Mutating a minibinder against a Microbacteriaceae alpha/beta fold hydrolase

The target was an alpha/beta fold hydrolase from Microbacteriaceae, or possibly one domain of it.

Target sequence: MAVPHSPIPVVLVHGIRISSTMWRPLAGELERTRRVELVDLPGHGNRLDDRFTLDSAVDAVRDGIDRAGGRAVLVGHSLGGFTSMATISRHPERVAGFIGIGCSIRPRGLGVAFYLGVSRAMARNPQRAEKLSLKGFQLMLPPEVAAAMSAGGLAVQVMPDAVRGIAGVDPIGLLGSFRGPVRLVNGTRDPFRAEERRIARALDHARVISVPRKNHLSVLGETRLIASIVEDTAASLDREQVA

Starting minibinder: ESFFFKKFDSEVQEKFKKQFKEILEEFEKSDDEGDEELVEKLKDLAAAFFAAFHKKQQGDDIDPRLKKIIKEYFKEFVDLFTKEELKELLRLAL

Predicted structure:
């Protein structure tokens, strides 16, 4: 008779300028069945004094996985999605599966230059940029989710370093040897879906899940849908565990 | 970014692109106090573009009260940028 194993834990990685608190509604759903670990990336949340580089961001995700028990399913939104891809590439034994939300592009060229310009302007006037970010969340998201987005503060000043840190991330290159399940979750109105089909064709284990009529932020309001995707992926991996 | 223009048919895309180019050209000529009028023109054009983009993506007409709120939100967003930052963003997008 096989000895039961603990359900595989989930590590949640936030998007640019937000914090681990953005995931509180999702964590509430997932904690019913498994351990959930929330990560603050460098320069965000409780780590405002830490410098953001891609390397330090990967270290933060790795440490979150180790706190969760050494092997986890990663869920990342935007910046957190790209960081998770880099973590998978450097620490494949620590990652059982990946759900990437709003990160199906290759950050490069004029797109990076444009977002870097926006990021620099926001960082120069952080109090106004924070106020506008909050207004945007309240306009696009259910009240509970919008409150969670800002509960850990809005890290506007780190944004230029964060954009620079993920410049050149290549999802196909970083995920090419990863053998766990990959779910690319994109709102149909999210510009960050632009390469989802190209990425899914290149990776045998990747699937695209389209969320109708949602953009880069409003997709985060679909808490129960996202929870079901994460739980289905993690439960499938639990069934593969044999004592 | 250029993918914003790709969301429209070619005729609408060229109309907005031409209007943004005209504003950029006026920015390049004007370095004086007249820039406030050009910034207001940019805010109005950008608001019209995002309203058209939003309608195209949503597939329905926006409630006039919500449209006004979105327009004012976007104008506040443009106000975050200096003249030089706006010129650079336009060059990158065009």
């Amino acid at each position: 008779m096989a000895v039961p194993h603990s359900p595989i834990p989930v590590v949640l990685v936030h998007g640019i300028r937000i914090s681990s608190t953005m995931w509180r509604p999702l964590a509430g759903e997932l904690e019913r069945t498994r351990r959930v670990e929330l990560v603050d990336l460098p320069g965000h949340g409780n780590r405002l004094d830490d410098r953001f580089t891609l390397d330090s961001a990967v270290d933060a995700v790795r440490d979150g996985i180790d706190r969760a028990g050494g092997r986890a399913v990663l869920v990342g939104h935007s910046l957190g999605g790209f960081t998770s891809m880099a973590t998978i590439s450097r620490h494949p034994e620590r990652v059982a599966g990946f759900i990437g939300i709003g990160c199906s592009i290759r950050p490069r060229g004029l797109g990076v230059a444009f977002y870097l310009g926006v990021s620099r302007a926001m960082a120069r006037n952080p109090q106004r940029a924070e106020k506008l970010s909050l207004k945007g969340f309240q306009l696009m998201l259910p009240p509970e989710v919008a409150a969670a987005m800002s509960a850990g503060g809005l890290a506007v000043q780190v944004m230029p370093d964060a954009v620079r840190g993920i410049a050149g991330v290549d999802p196909i290159g970083l995920l090419g040897s990863f053998r766990g399940p990959v779910r690319l979750v994109n709102g149909t109105r999210d510009p960050f879906r632009a390469e989802e089909r190209r990425i899914a064709r290149a990776l045998d284990h990747a699937r695209v899940i389209s969320v109708p009529r949602k953009n880069h932020l409003s997709v985060l309001g679909e808490t129960r849908l996202i929870a079901s995707i994460v739980e289905d992926t993690a439960a499938s991996l639990d069934r593969e565990q044999v004592a | 970014e250029s993918f914003f223009f790709k969301k429209f048919d070619s005729e609408v895309q060229e109309k907005f692109k031409k209007q943004f180019k005209e504003i950029l050209e006026e920015f390049e000529k004007s370095d004086d106090e007249g820039d406030e009028e050009l910034v207001e023109k940019l805010k109005d054009l950008a608001a019209a573009f995002f309203a058209a983009f939003h309608k195209k993506q949503q597939g329905d007409d926006i409630d006039p009260r919500l449209k006004k709120i979105i327009k004012e939100y976007f104008k506040e967003f443009v106000d975050l940028f200096t003249k030089e930052e706006l010129k650079e963003l336009l060059r990158l997008a065009l």

All structures and binding changes described here were predicted by a computational model, not measured.

Trial 1 made Q58->E + D79->Y in the binder. Q58 had lain against the target's R189 and hydrogen bonded to it, while the backbone of D79 bonded to the target's R128. The variant was predicted to bind worse, and the starting design remained the running best. The model could not place it reliably, so either mutation may have been responsible.

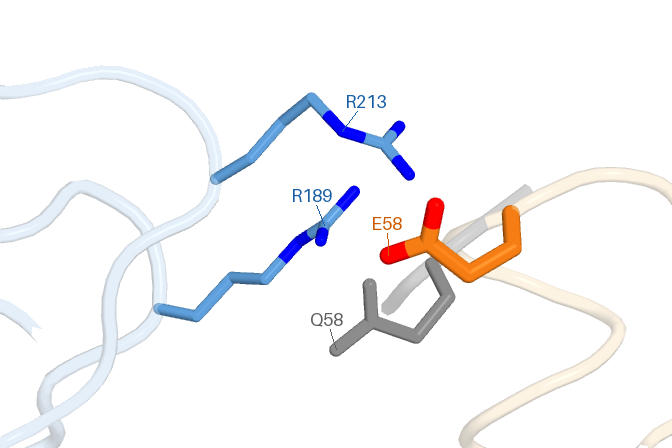
Q58->E overlaid on the earlier pose near target R189 and R213, with the old side chain gray, the new one orange and target residues blue. These views use one predicted model apiece and draw its polar contacts as dashes; the text follows the consensus of the predictions, so the two can differ.

Trial 2 tried E1->M + E76->W. E1 had touched the target's F114, and E76, in the binder's third helix, had rested on target L132 and formed a salt bridge with K135. The pair was a large predicted loss and was dropped. No dependable pose emerged, but tryptophan cannot pair with a lysine's charge as glutamate does, which may have contributed.

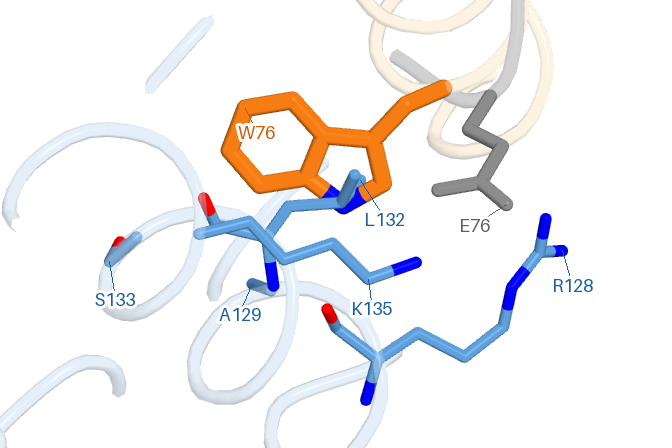
E76->W overlaid on the earlier pose near target R128, L132 and K135.

In trial 3, I70->L + E85->Q changed one residue that grazed the target's L139 and another that formed a salt bridge with its R124. This underperformed in silico and was discarded. L70 now sat against L139 and the binder's F50 reached target M140, but Q85 only brushed A121 and R124, and the binder's L80 lost its backbone hydrogen bond to R124. The weaker hold on that arginine probably outweighed the extra hydrophobic contact.

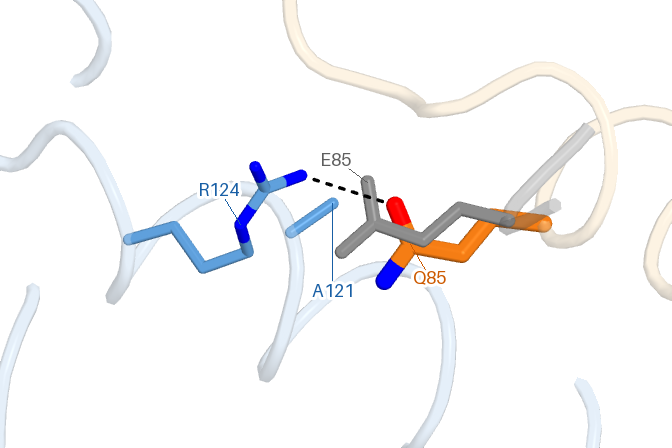
E85->Q beside target A121 and R124.

Trial 4 combined E76->I + L80->M. E76 supplied the bridge to target K135, while L80 lay against target R128 and L132 and bonded to R124 through its backbone. The variant was predicted to bind far worse and was set aside. Its placement was uncertain, though removal of the charge at 76 was again a plausible cause.

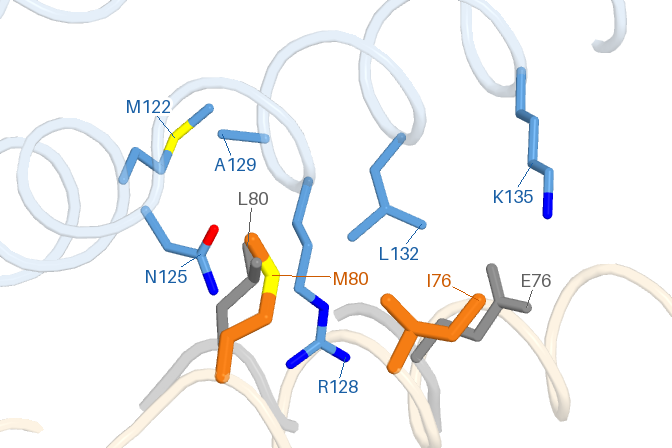
L80->M and E76->I overlaid on the earlier pose near target R128, L132 and K135.

Trial 5 paired F3->I, at a residue resting on the target's P191, with E76->W at the K135 salt bridge. It was predicted to be very damaging and was not kept. Again there was no reliable pose. Tryptophan at 76 had now fared badly with two different partners, which cast suspicion on it without clearing either partner.

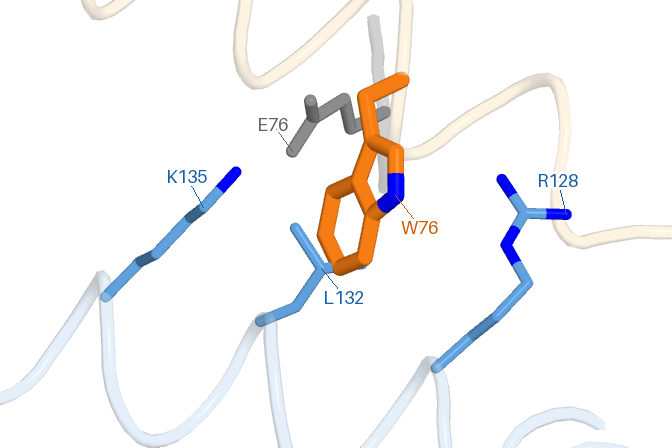
E76->W overlaid on the earlier pose beside target R128, L132 and K135.

Trial 6 introduced Y73->I + L89->D. Y73 had covered target L132, K135 and G136 and hydrogen bonded to the L132 backbone. L89, in the fourth helix, had nestled against target F114, G117 and V118. The result was a large predicted loss, leaving the starting design in place. The model found no convincing arrangement. Burying a carboxylate against a nonpolar patch is usually costly, and losing the broad ring at 73 may have added to the harm.

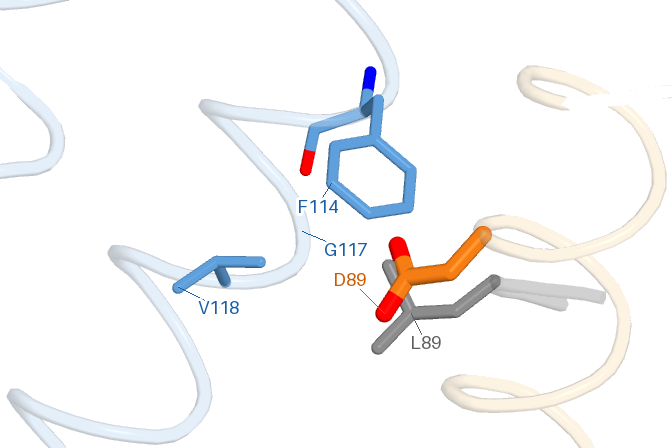
L89->D overlaid on the earlier pose near target F114, G117 and V118.

Trial 7 made H54->F + A93->I. H54, in the second helix, had no consistent contact with the target, and A93 only just reached its F114. The variant outperformed in silico and became the running best. I93 now lay against F114 and the binder's F77 gained contact with V118, although L89 lost G117. F54 still had no regular partner. Fuller coverage of the target's phenylalanine by a larger aliphatic side chain was a likely reason, but the two mutations were not tested separately.

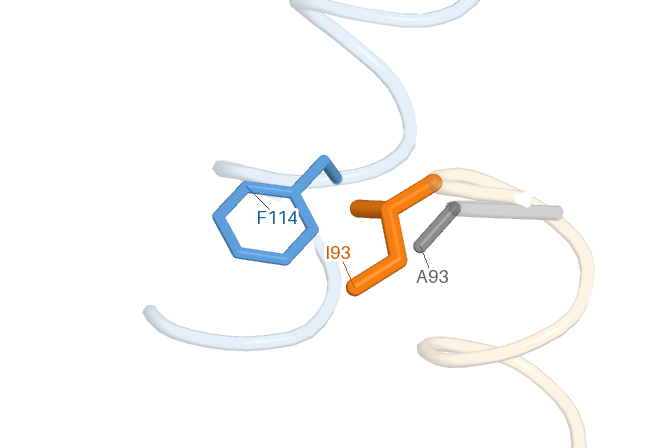
A93->I beside target F114.

Trial 8 tried E76->D + F81->Y. E76 still paired with target K135, and F81, in the loop after the third helix, rested on target V118 and A121. The pair was predicted to bind much worse and was rejected. With no trustworthy pose, two explanations stayed open: aspartate kept the charge but may have been too short to reach the lysine, or the tyrosine hydroxyl may have been unwelcome on a nonpolar surface.

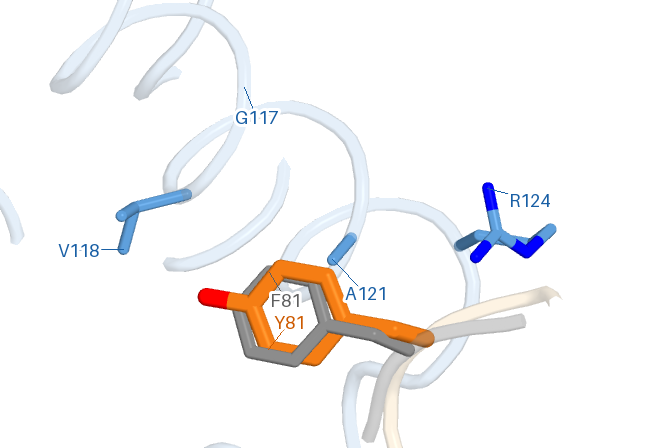
F81->Y near target G117, V118, A121 and R124.

Trial 9 was the single mutation T82->N, at a loop residue that skimmed the target's R124. It was predicted to be advantageous and joined the running best. N82 made fuller contact with R124, while the binder's K7 lost a contact with target R189. The asparagine clearly owned this gain, perhaps because its longer polar side chain fitted better alongside the arginine.

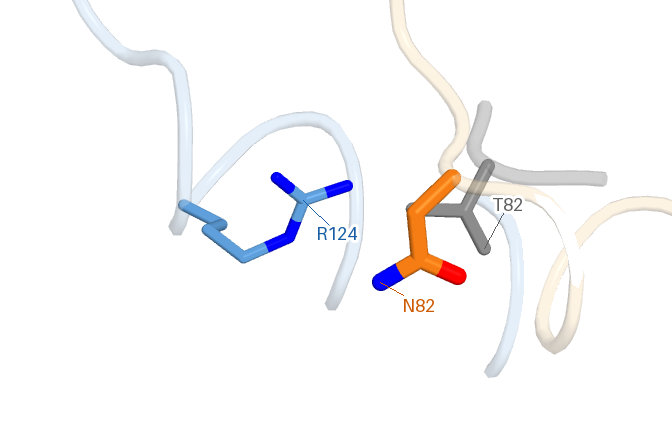
T82->N beside target R124.

Trial 10 made Q58->W + N82->E. By then Q58 hardly reached target R189, and N82 lay against R124. The variant underperformed in silico, so Q58 and N82 stayed. W58 reached target M140, E82 added a salt bridge to R124, and the binder's E76 regained L132. However, the binder's F77 came away from L132 and its L89 from V118. The new contacts seemed not to repay that loss of central hydrophobic packing.

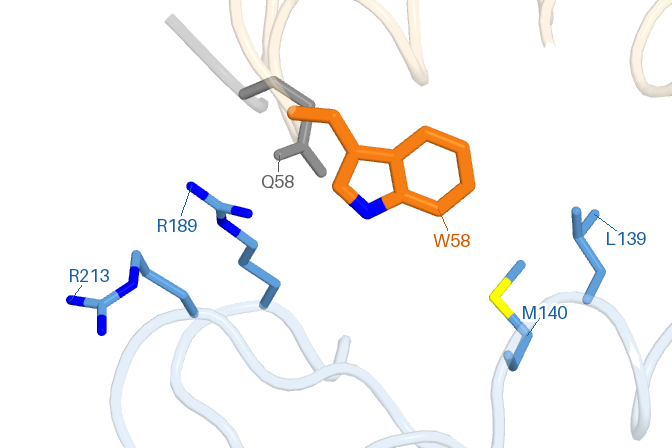
Q58->W near target L139, M140, R189 and R213.

Trial 11 combined A46->T + L80->I. A46 made no lasting target contact, whereas L80 touched target R128 and L132 and made backbone hydrogen bonds to R124 and N125. This was a predicted gain, and both mutations were carried forward. I80 kept those bonds and the L132 contact but exchanged R128 for A121. Its branched side chain may have suited that nonpolar surface better, though an indirect effect of T46, still without a steady contact, could not be excluded.

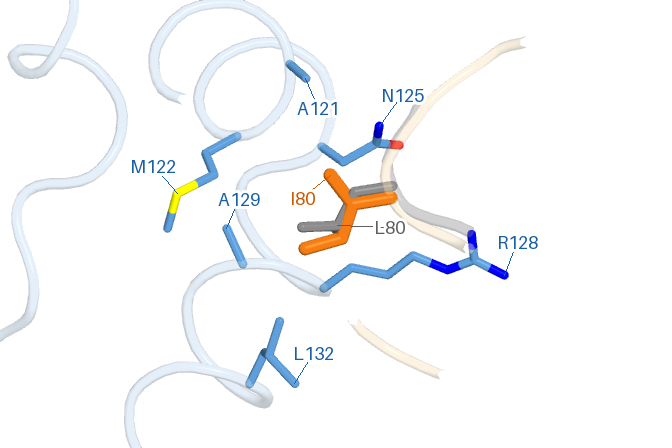
L80->I among target A121, N125, R128 and L132.

Trial 12 introduced S10->K + Y73->F. S10, in the first helix, had no regular partner on the target. Y73 lay across target L132, K135 and G136, no longer showing its original hydrogen bond. The variant was predicted to bind better and became the running best. F73 kept the same neighbors and K10 gained none, so the contacts did not explain the improvement. They did suggest that the hydroxyl at 73 was dispensable.

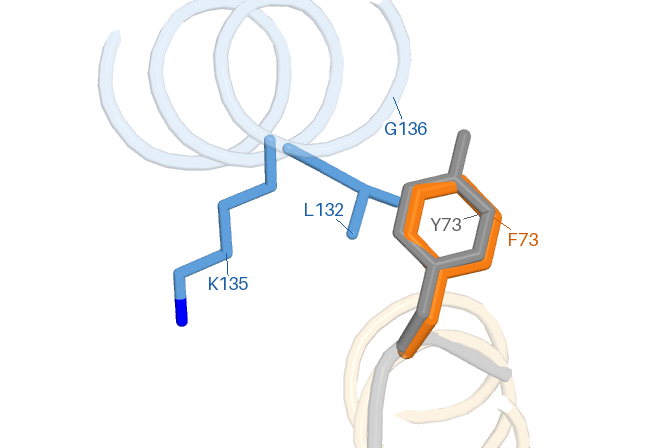
Y73->F against target L132, K135 and G136.

Trial 13 tried Q58->M + E76->L, changing a marginal contact with target R189 and the salt bridge to K135. It underperformed badly in silico and was dropped. The model could not settle on a pose, as with the earlier replacements of E76, and leucine offered nothing to balance the lysine's charge.

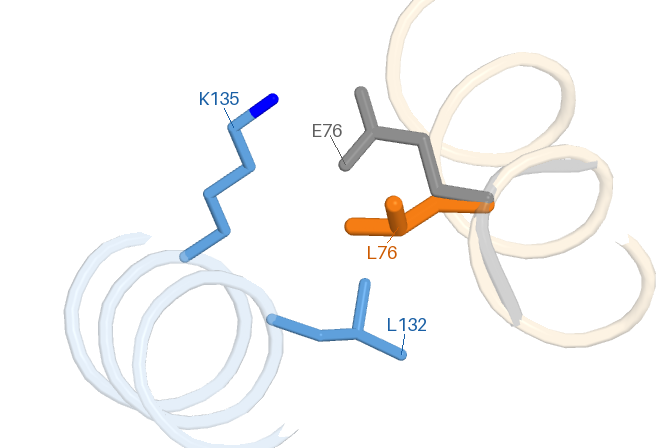
E76->L overlaid on the earlier pose near target L132 and K135.

In trial 14, F3->V + L89->F altered residues lying on target R189 and P191, and on target F114, G117 and V118, respectively. The pair was predicted to be highly damaging and was not retained. V3 left its partners and merely grazed L110, F89 kept only a faint contact with F114, and the binder's F4 moved onto F114. Valine may have been too small for its site, and phenylalanine too bulky for the space leucine had filled.

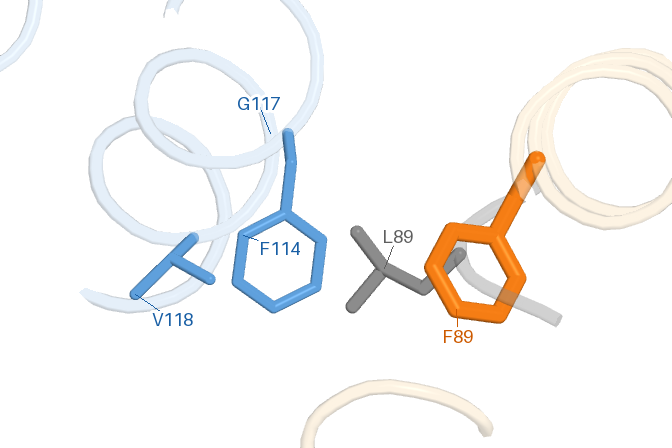
L89->F near target F114, G117 and V118.

Trial 15 made D79->P alone, at the end of the third helix, where the backbone bonded to target R128. It was a large predicted loss, and D79 stayed. The binder adopted a different pose, with P79 against target F114, G117 and V118. Proline probably distorted the helix end that presented the neighboring residues to the target.

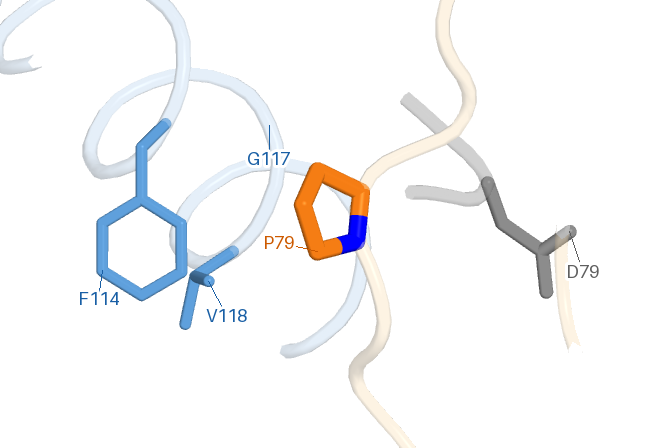
D79->P near target F114, G117 and V118, with the old binder overlaid on the new pose.

Trial 16 paired F3->V + E76->Q, replacing the ring on target R189 and P191 and the charge facing K135. The variant was predicted to bind far worse and was discarded. It had no reliable placement. Glutamine preserved glutamate's length without its charge, which fitted a need for the salt bridge, but V3 had also appeared in an earlier large loss.

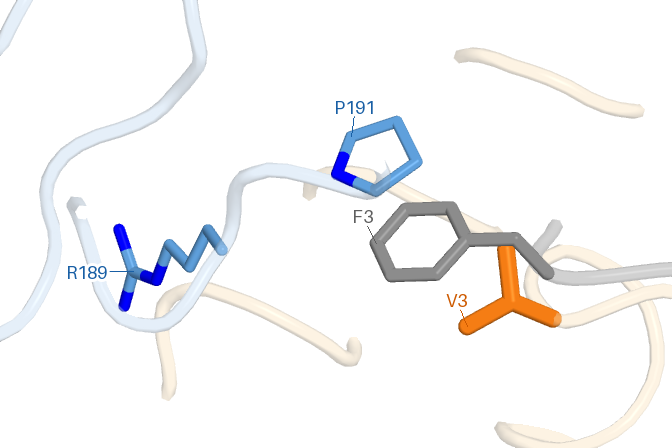
F3->V overlaid on the earlier pose near target R189 and P191.

Trial 17 made F77->L + L92->I. F77 had spanned target V118 and L132, and L92 had touched target A113 and F114. This underperformed markedly in silico, and the running best was unchanged. I92 kept its partners and added L110, but L77 held only L132. The likelier cause was that leucine could not span both target residues as the ring had.

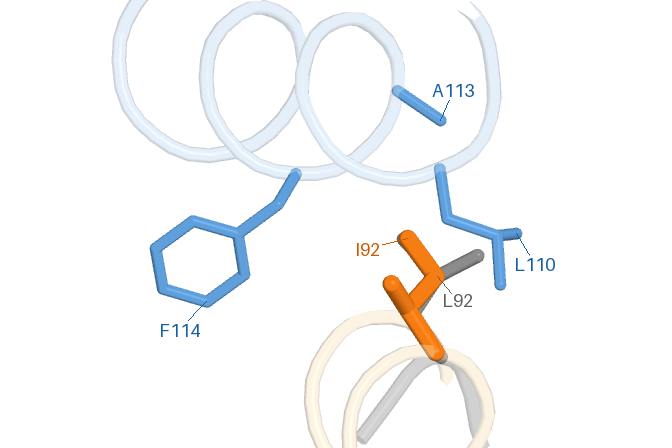
L92->I near target L110, A113 and F114.

Trial 18 tried Q57->D + D79->N. Q57 lay against target R189 and bonded to it through the backbone, while the backbone of D79 bonded to R128. The pair was predicted to be very damaging and was rejected. Both bonds survived and D57 even added a salt bridge to R189, though the binder's K7 now sat close to that arginine. Repulsion between those positive charges, or loss of the negative charge at 79, may have mattered, but the contacts explained the size of the loss poorly.

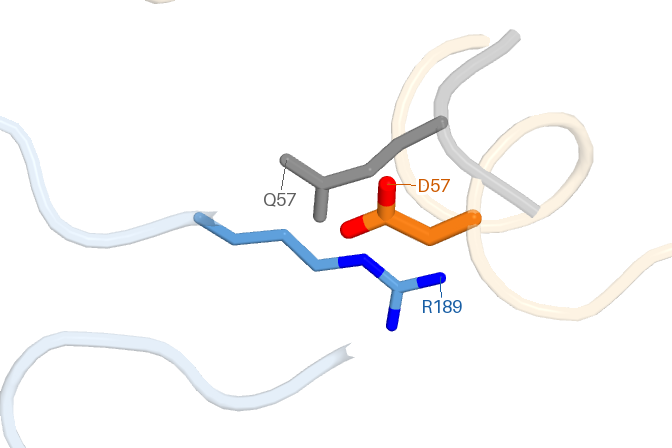
Q57->D beside target R189.

The best design overall came from trial 12 and carried S10->K + A46->T + H54->F + Y73->F + L80->I + T82->N + A93->I. It was predicted to bind far better than the start, with a confidently modelled interface in which the binder's F54 now touched target M140 and its I69 touched L139.

Final minibinder: ESFFFKKFDKEVQEKFKKQFKEILEEFEKSDDEGDEELVEKLKDLTAAFFAAFFKKQQGDDIDPRLKKIIKEFFKEFVDIFNKEELKELLRLIL

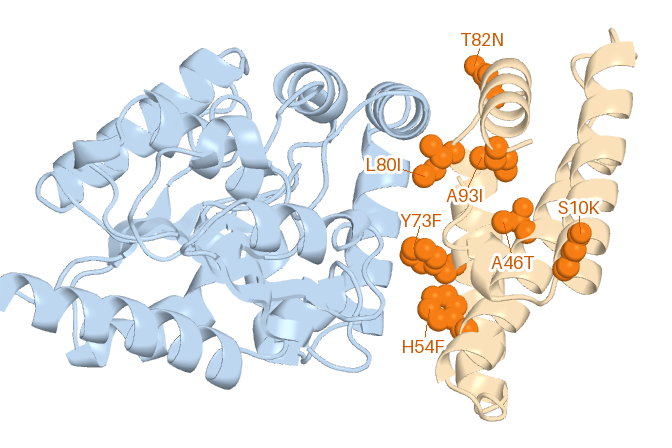
The final complex, with the target pale blue, the binder pale orange and side chains that differ from the start as orange spheres.

For this target, the predictions favor a well-fitted hydrophobic face carried by the binder's third and fourth helices. That means aliphatic side chains at 89, 92 and 93 around target F114, phenylalanines at 77 and 81 over V118, isoleucine at 80 between A121 and L132, and a ring at 73 across L132, K135 and G136. At the polar edges, they favor binder E76 opposite target K135, D79 by R128, N82 and E85 at R124, and Q57 and F3 by R189.

The predictions argue against shortening or neutralizing E76, since every variant that changed it lost heavily, although always alongside a second mutation. They also disfavor proline at 79 and, less conclusively, smaller side chains at 3 and 77 or a charged or aromatic one at 89. Added salt bridges did not rescue the variants that gained them, so the predictions favor modest refinements of fit that preserve the existing packing and charge pairs.